# Side-chain swaps in a minibinder against a MarR family regulator

The target is a MarR family transcriptional regulator from Actinomycetes.

Target sequence: MIRGPDIERPSFMEEEVDREQSGSDLEAVTSAVLTASRVLVSISARSLAAAEDRLTLPQFRMLLVLGRAETKLVTLAERLAVNSSTAMRMADRLAAAGFLQREVNPHNRRETLLRLTDSGRQIVDEVSARRKAEIGAIISRMSPAKRRALIAAMKEFNEAAGEPPAHVPFPLGWPDTQAP

Starting binder sequence: MSLEELIEEAIELAKEVGFKDKKDFEEFIEHVKEEDGISLEEAAKQVIKDYKVLLEQFAPYSEAVKEALKQ

Backbone model:
């Protein structure tokens, strides 16, 4: 009989509703993430503007990428995606201003090593602290349950986006690395 | 593009790239010229290119950063 097999098959009606709800949720979540991204960009911009009287954006970028450990000049230039001579001259200016120091590598005298001074670290930490405080103030207005949900959602989002390589520069990003 | 035109381009970028004035940019590119053994015009092109690369890393934030700096 023509109608008998349809009773035991999965409902196409339920599958179509799930796809419509899934598509509607996808648009809503995408819009929410885009709105949140604008908030985060604004927070980062204000934090950098507070430091602009002491450093330009390119100079601040160099300090961020340099991180907390000694870094070879060649490696720093690669991370910044600039010519080594440009990176060296920028580093010389920051060293003259007291934000980083240069040393010859005692194990390879052809290499220049760079590290943040206390003043350089303080500026980086100040900008990071301003960003964290603003984000924290926003999150403090969320319920604890919603905070936990956000952590889980952001973890899945980051995994779905793929983990970036350690060397990929992020605008305004905090270097993740404790270099091994 | 001539050295004069490159210097004018650098002046347009000056507030964002950290050069105080024309003389400051010229001193920067002289050092690059010496380090790389290239012409002054090539050094200017390289430095402008490098600073544009650095600023492009802020491209998602560029309007917000400019607005914040006006305040």
């Amino acid at each position: 009989m023509i109608r008998g097999p349809d009773i035991e098959r999965p409902s196409f009606m339920e599958e179509e509703v799930d796809r419509e709800q899934s598509g509607s949720d996808l648009e809503a979540v995408t819009s929410a993430v885009l709105t949140a991204s604008r908030v985060l960009v604004s927070i980062s911009a204000r934090s950098l503007a507070a430091a602009e009287d002491r450093l330009t954006l390119p100079q601040f970028r160099m300090l961020l990428v340099l991180g907390r450990a000694e870094t070879k000049l060649v490696t720093l230039a690669e991370r910044l995606a600039v010519n080594s001579s440009t990176a060296m001259r920028m580093a010389d200016r920051l060293a003259a201003a007291g934000f980083l120091q240069r040393e010859v590598n005692p194990h390879n005298r052809r290499e220049t090593l760079l590290r943040l001074t206390d003043s350089g670290r303080q500026i980086v930490d100040e900008v990071s602290a301003r960003r964290k405080a603003e984000i924290g103030a926003i999150i403090s207005r969320m319920s604890p349950a919603k905070r936990r949900a956000l952590i889980a959602a952001m973890k899945e989002f980051n995994e779905a986006a793929g983990e970036p390589p350690a060397h990929v520069p992020f605008p305004l990003g905090w270097p993740d690395t404790q270099a091994p | 593009m001539s050295l004069e035109e490159l210097i004018e381009e650098a002046i347009e970028l000056a507030k964002e790239v950290g050069f105080k004035d024309k003389k400051d940019f010229e001193e920067f590119i002289e050092h690059v010229k010496e380090e790389d053994g290239i012409s002054l015009e090539e050094a200017a092109k390289q430095v402008i290119k490098d600073y544009k690369v650095l600023l492009e890393q802020f491209a998602p934030y560029s309007e917000a950063v400019k607005e914040a700096l006006k305040q």

All structures and binding effects described here come from computed models of the complex, not from measurements.

Trial 1. The likely effect of Gly18Phe with Pro60Lys is weaker binding. The binder's loop residue Gly18 only grazes target Thr56 and Arg93, as its Pro60 in helix 3 does target Val41. The variant has no reliable modelled placement. Glycine and proline may help shape the backbone, but neither swap can be blamed alone. The starting design remains the template, the best design so far.

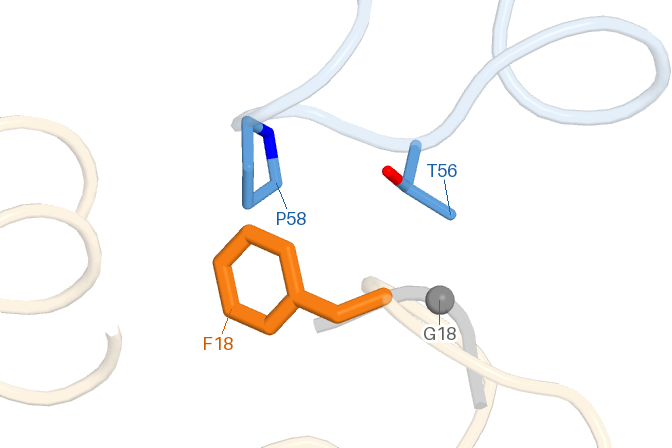
Gly18Phe, overlaid on the earlier design's pose, with the old side chain gray, the new one orange, and target Thr56 and Pro58 blue. These views use one predicted model apiece and draw its polar contacts as dashes; only those that persist from model to model count as bonds in the text.

Trial 2. Phe28Tyr is expected to weaken binding. In the template's helix 2, Phe28 rests against target Thr86, Arg89, Met90 and Arg93. With tyrosine, the model cannot place the binder confidently, perhaps because the added hydroxyl is costly to bury there. The swap is dropped.

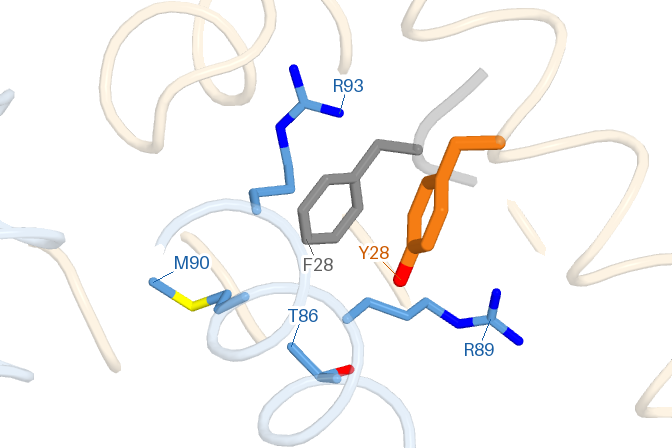
Phe28Tyr beside target Thr86, Arg89, Met90 and Arg93.

Trial 3. Adding His31Asp and Asp36His to the binder should make binding tighter. Both lie in helix 2. Where His31 leaned on target Arg89, the negative Asp31 forms a salt bridge with it, while His36 keeps the hydrogen bond to target Ser85. Binder Val17 and Phe19 gain contacts as Phe28 and Val32 lose some. Charge pairing is a plausible cause, though neither swap is tested alone. Both enter the template.

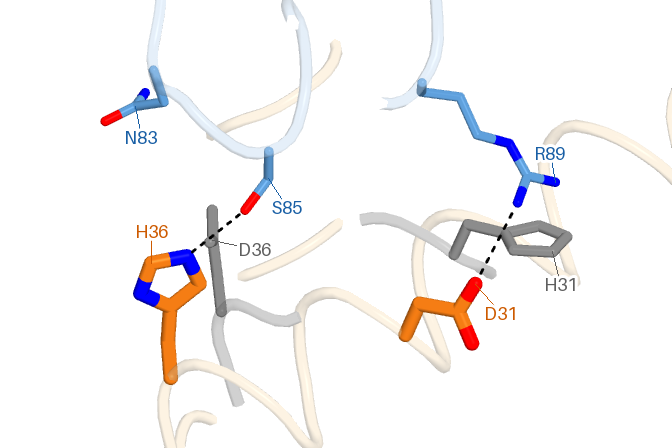
His31Asp and Asp36His with target Asn83, Ser85 and Arg89.

Trial 4. With Glu27Asp, binding is likely to be neither stronger nor weaker. Either acid at this helix 2 position hardly reaches target Arg89, so shortening it probably costs little, although binder Lys20 loses contact with target Arg93. The template keeps Glu27.

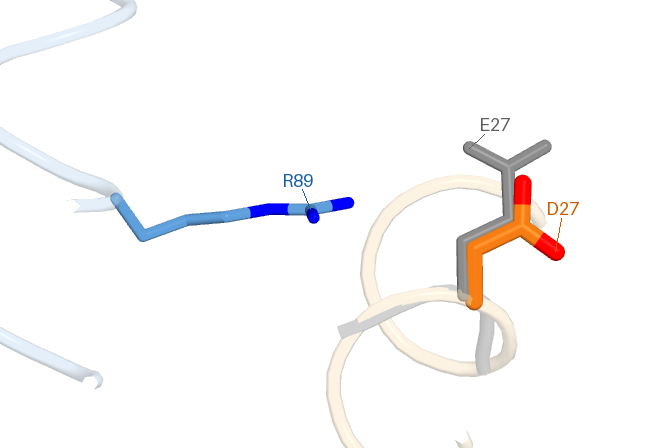
Glu27Asp near target Arg89.

Trial 5. Phe25Glu and Leu69Lys together are expected to improve binding greatly. In binder helix 2, Phe25 has no lasting target contact, whereas Glu25 forms a salt bridge with target Arg89. In helix 3, Lys69 preserves leucine's packing against target Ala49 and adds a salt bridge to target Glu52. Binder Tyr51 also gains a hydrogen bond to that arginine as binder Asp24 loses its bridge to it, and binder Lys20 no longer sits near the like charge of target Arg93. Better charge matching may explain the gain, with each swap's share unknown. Both are carried forward.

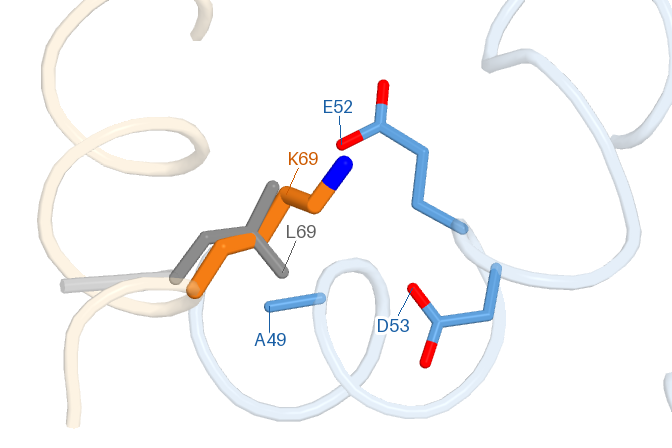
Leu69Lys with target Ala49, Glu52 and Asp53.

Trial 6. Putting Glu35Lys into the binder should make binding no different. Both side chains hydrogen-bond from helix 2 to target Ser85. A serine hydroxyl can donate or accept, which may explain why the charge reversal is tolerated. The template is unchanged.

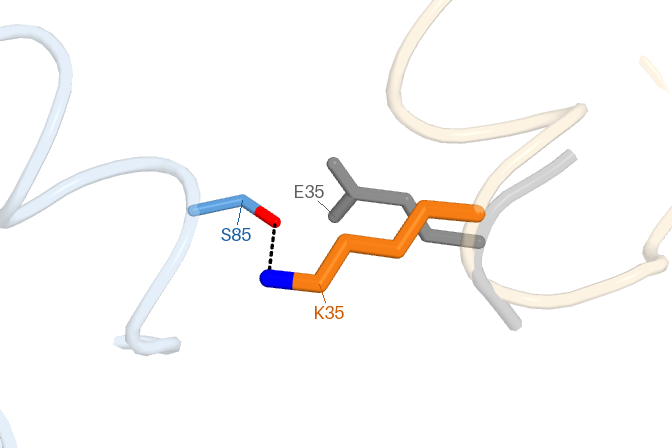
Glu35Lys next to target Ser85.

Trial 7. The likely effect of Leu54Ala is that binding gets weaker. Leu54, in binder helix 3, nestles against target Leu80, Val82 and Met90, while alanine merely brushes target Pro58. The short side chain probably leaves this hydrophobic patch underfilled. Leucine stays.

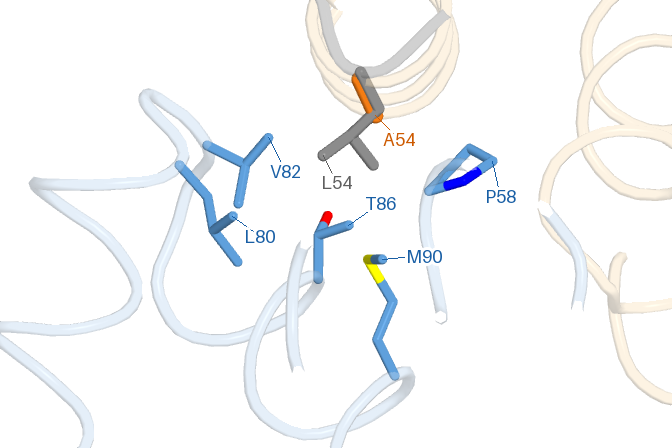
Leu54Ala among target Pro58, Leu80, Val82, Thr86 and Met90.

Trial 8. Leu54Phe is expected to weaken binding sharply. The ring touches target Pro58, Leu80 and Met90 but misses Val82. Binder Asp50 loses its hydrogen bond to the backbone of target Asn83, and binder Gln57 its bond to target Arg61. Taken with the alanine result, this suggests a site fitted to leucine, where extra bulk disturbs the polar neighbours. The template again keeps Leu54.

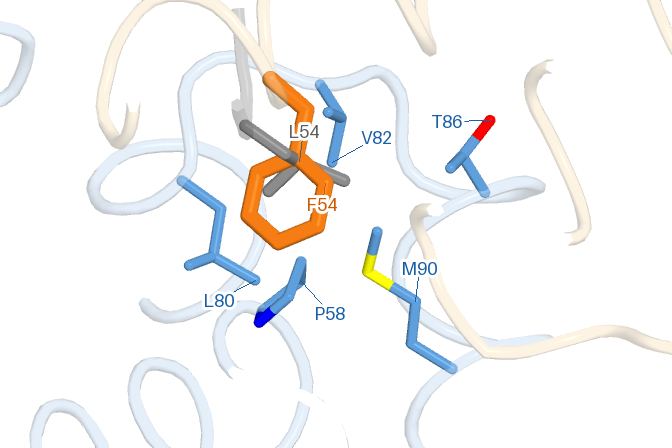
Leu54Phe among target Pro58, Leu80, Val82, Thr86 and Met90.

Trial 9. Introducing Phe58Val should make binding tighter. From helix 3, valine meets the same target residues as phenylalanine: Leu57, Pro58, Arg61 and Trp174. Binder Val53 also gains contact with target Val82. The smaller side chain may let the helix settle more comfortably, and it joins the template.

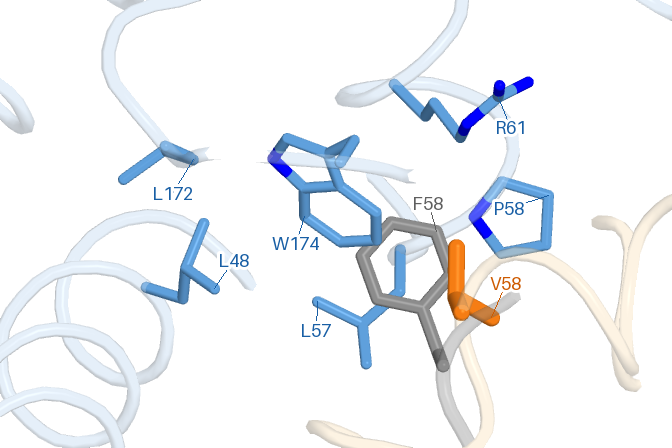
Phe58Val with target Leu48, Leu57, Pro58, Arg61, Leu172 and Trp174.

Trial 10. Val58Tyr is likely to make binding weaker. Tyrosine retains valine's partners and adds a hydrogen bond to the backbone of target Leu57, but binder Val65 loses its packing against that leucine, and binder Lys69 against target Glu52. An aromatic ring here seems to cost more along the helix than the new bond returns. Val58 is kept.

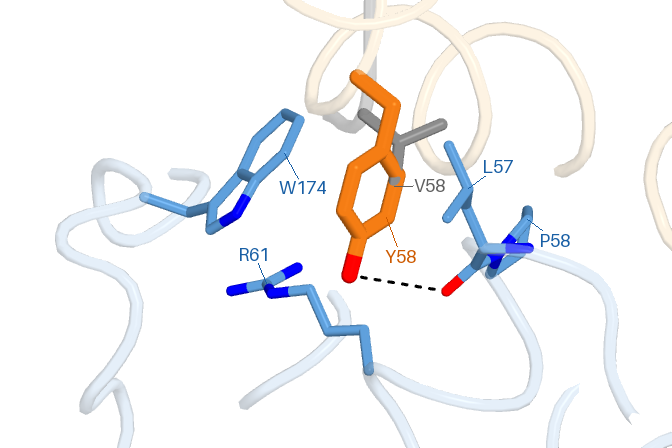
Val58Tyr against target Leu57, Pro58, Arg61 and Trp174.

Trial 11. Val17Met is expected to leave binding as is. This helix 1 residue still touches target Met90, now reaches target Pro58, and trades a backbone hydrogen bond with target Thr56 for one with Gln59. Gains and losses here and elsewhere appear to cancel, and the swap is not adopted.

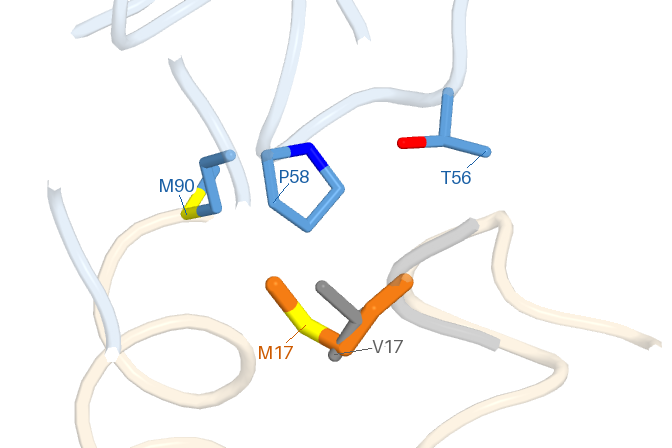
Val17Met near target Thr56, Pro58 and Met90.

Trial 12. Adding Val65Lys to the binder should make little difference to binding. In helix 3, valine lies against target Ala45, Leu48, Ala49 and Leu57. Lysine gives these up for a salt bridge to target Glu52, so the charge pair probably just offsets the lost hydrophobic packing. The template retains valine.

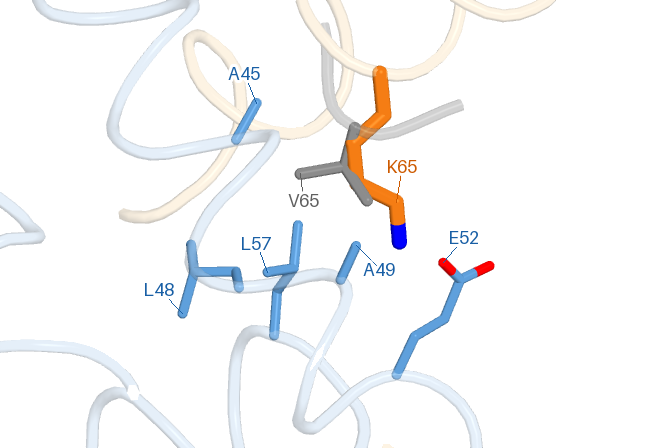
Val65Lys with target Ala45, Leu48, Ala49, Glu52 and Leu57.

Trial 13. The likely effect of Phe19Met is that binding gets neither stronger nor weaker. The binder's loop residue Phe19 covers target Arg89, Met90 and Arg93, and methionine keeps all but the last. A flexible hydrophobic chain seems an adequate substitute for the ring, but the template stays as it is.

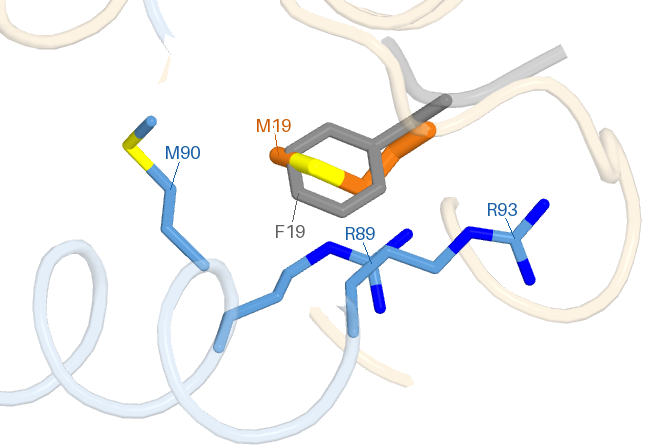
Phe19Met beside target Arg89, Met90 and Arg93.

Trial 14. Phe19Tyr is expected to leave binding about the same. The ring still lies on target Arg89 and Arg93, while packing against target Met90 gives way to a hydrogen bond with its backbone. Finding a partner may make the hydroxyl tolerable here. Phe19 remains in the template.

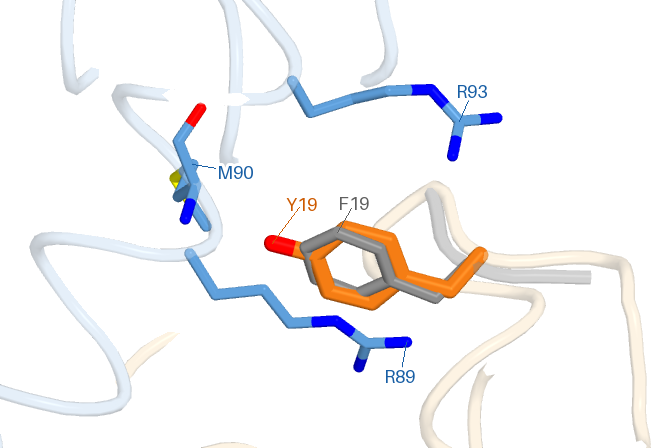
Phe19Tyr beside target Arg89, Met90 and Arg93.

Trial 15. With Ser62Met, binding should be no different. Serine in helix 3 scarcely reaches target Leu57. Methionine makes fuller contact, but binder Lys69 stops packing against target Glu52, which may cancel the benefit. The swap is set aside.

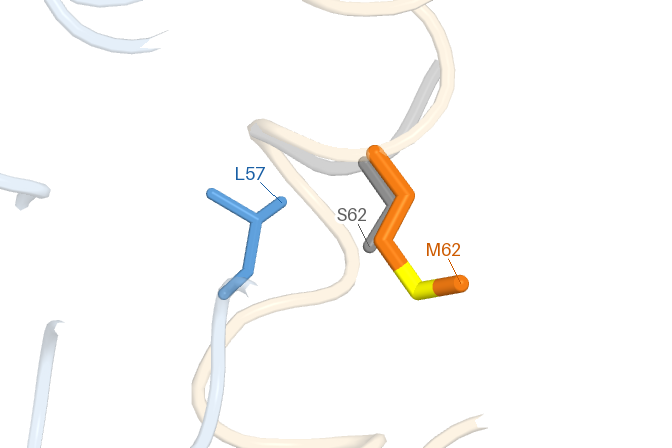
Ser62Met next to target Leu57.

Trial 16. Phe19Met combined with Val58Ile is likely to leave binding neither stronger nor weaker. This time methionine keeps phenylalanine's contacts with target Arg89, Met90 and Arg93. Isoleucine holds target Leu57, Pro58 and Arg61 but loses Trp174. Since Phe19Met alone looks neutral, isoleucine is probably an acceptable stand-in for valine. Neither swap is carried forward.

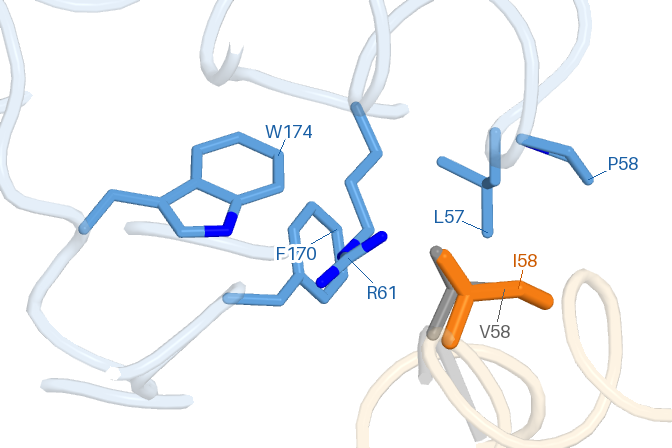
Val58Ile with target Leu57, Pro58, Arg61, Phe170 and Trp174.

Trial 17. Val17Leu is expected to leave binding unchanged. Packing shifts from target Met90 to Pro58, and the backbone hydrogen bond from target Thr56 to Gln59. As with methionine, the position seems to accommodate a longer nonpolar chain without profiting from it. The template keeps Val17.

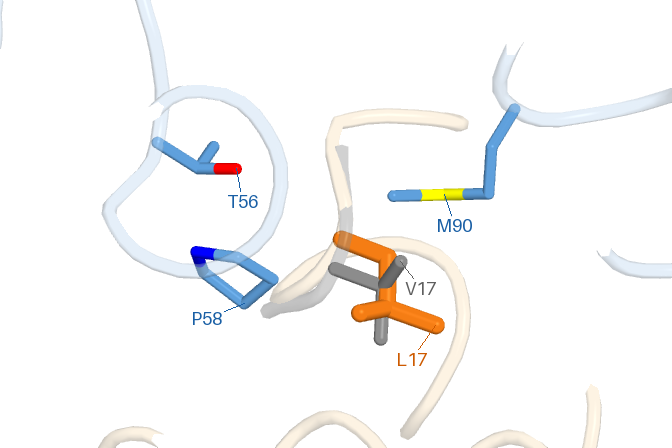
Val17Leu near target Thr56, Pro58 and Met90.

Trial 18. Adding Asp50Leu and Gln57Tyr to the binder should make binding much weaker. In the template's helix 3, Asp50 hydrogen-bonds to target Asn83 and Thr86, and Gln57 to target Arg61 and the backbone of Leu80. No dependable bound arrangement emerges for the variant. Leucine's side chain cannot form such bonds and tyrosine may be too bulky to reproduce them, but their effects cannot be separated. Both are dropped.

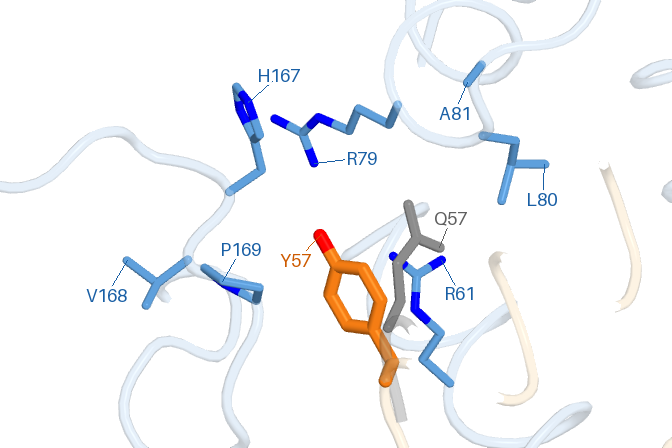
Gln57Tyr with nearby target residues, including Arg61, Arg79, Leu80 and Ala81.

The best design overall is the template from trial 9, carrying Phe25Glu, His31Asp, Asp36His, Phe58Val and Leu69Lys. Its interface is modelled with confidence, and it is predicted to bind far better than the start.

Final binder sequence: MSLEELIEEAIELAKEVGFKDKKDEEEFIEDVKEEHGISLEEAAKQVIKDYKVLLEQVAPYSEAVKEAKKQ

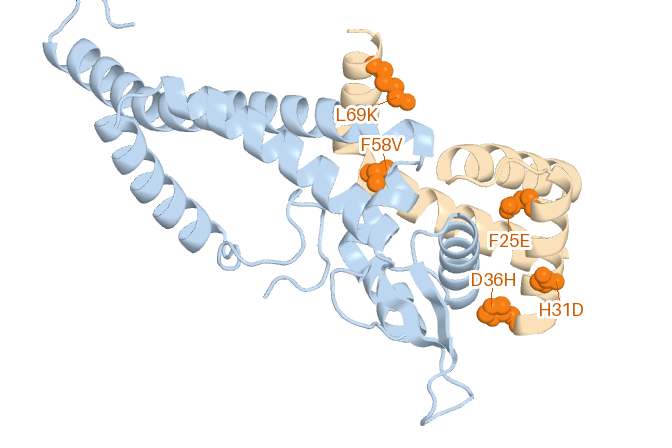
The final complex, with the target pale blue, the binder pale orange, and side chains that differ from the start as orange spheres.

Against this target, the predictions favor a binder whose helix 3 presents nonpolar side chains of moderate size. Leucine suits position 54, facing target Leu80, Val82 and Met90. Valine, or probably isoleucine, suits position 58, facing target Leu57, Pro58 and Arg61. Alongside them, the favored designs retain the hydrogen bonds of binder Asp50 and Gln57, and keep Phe28 in helix 2.

The predictions also favor complementary charges: acid in helix 2 near target Arg89, and lysine at binder position 69 near target Glu52. This evidence comes from paired swaps, and in the final model it is binder Glu25, rather than Asp31, that bridges to the arginine. Binder positions 17, 19, 27, 35, 62 and 65 accept the alternatives tried without a predicted gain. The changes to avoid are alanine or phenylalanine at 54, aromatic rings at 58, tyrosine at 28, and the pairs Gly18Phe with Pro60Lys and Asp50Leu with Gln57Tyr.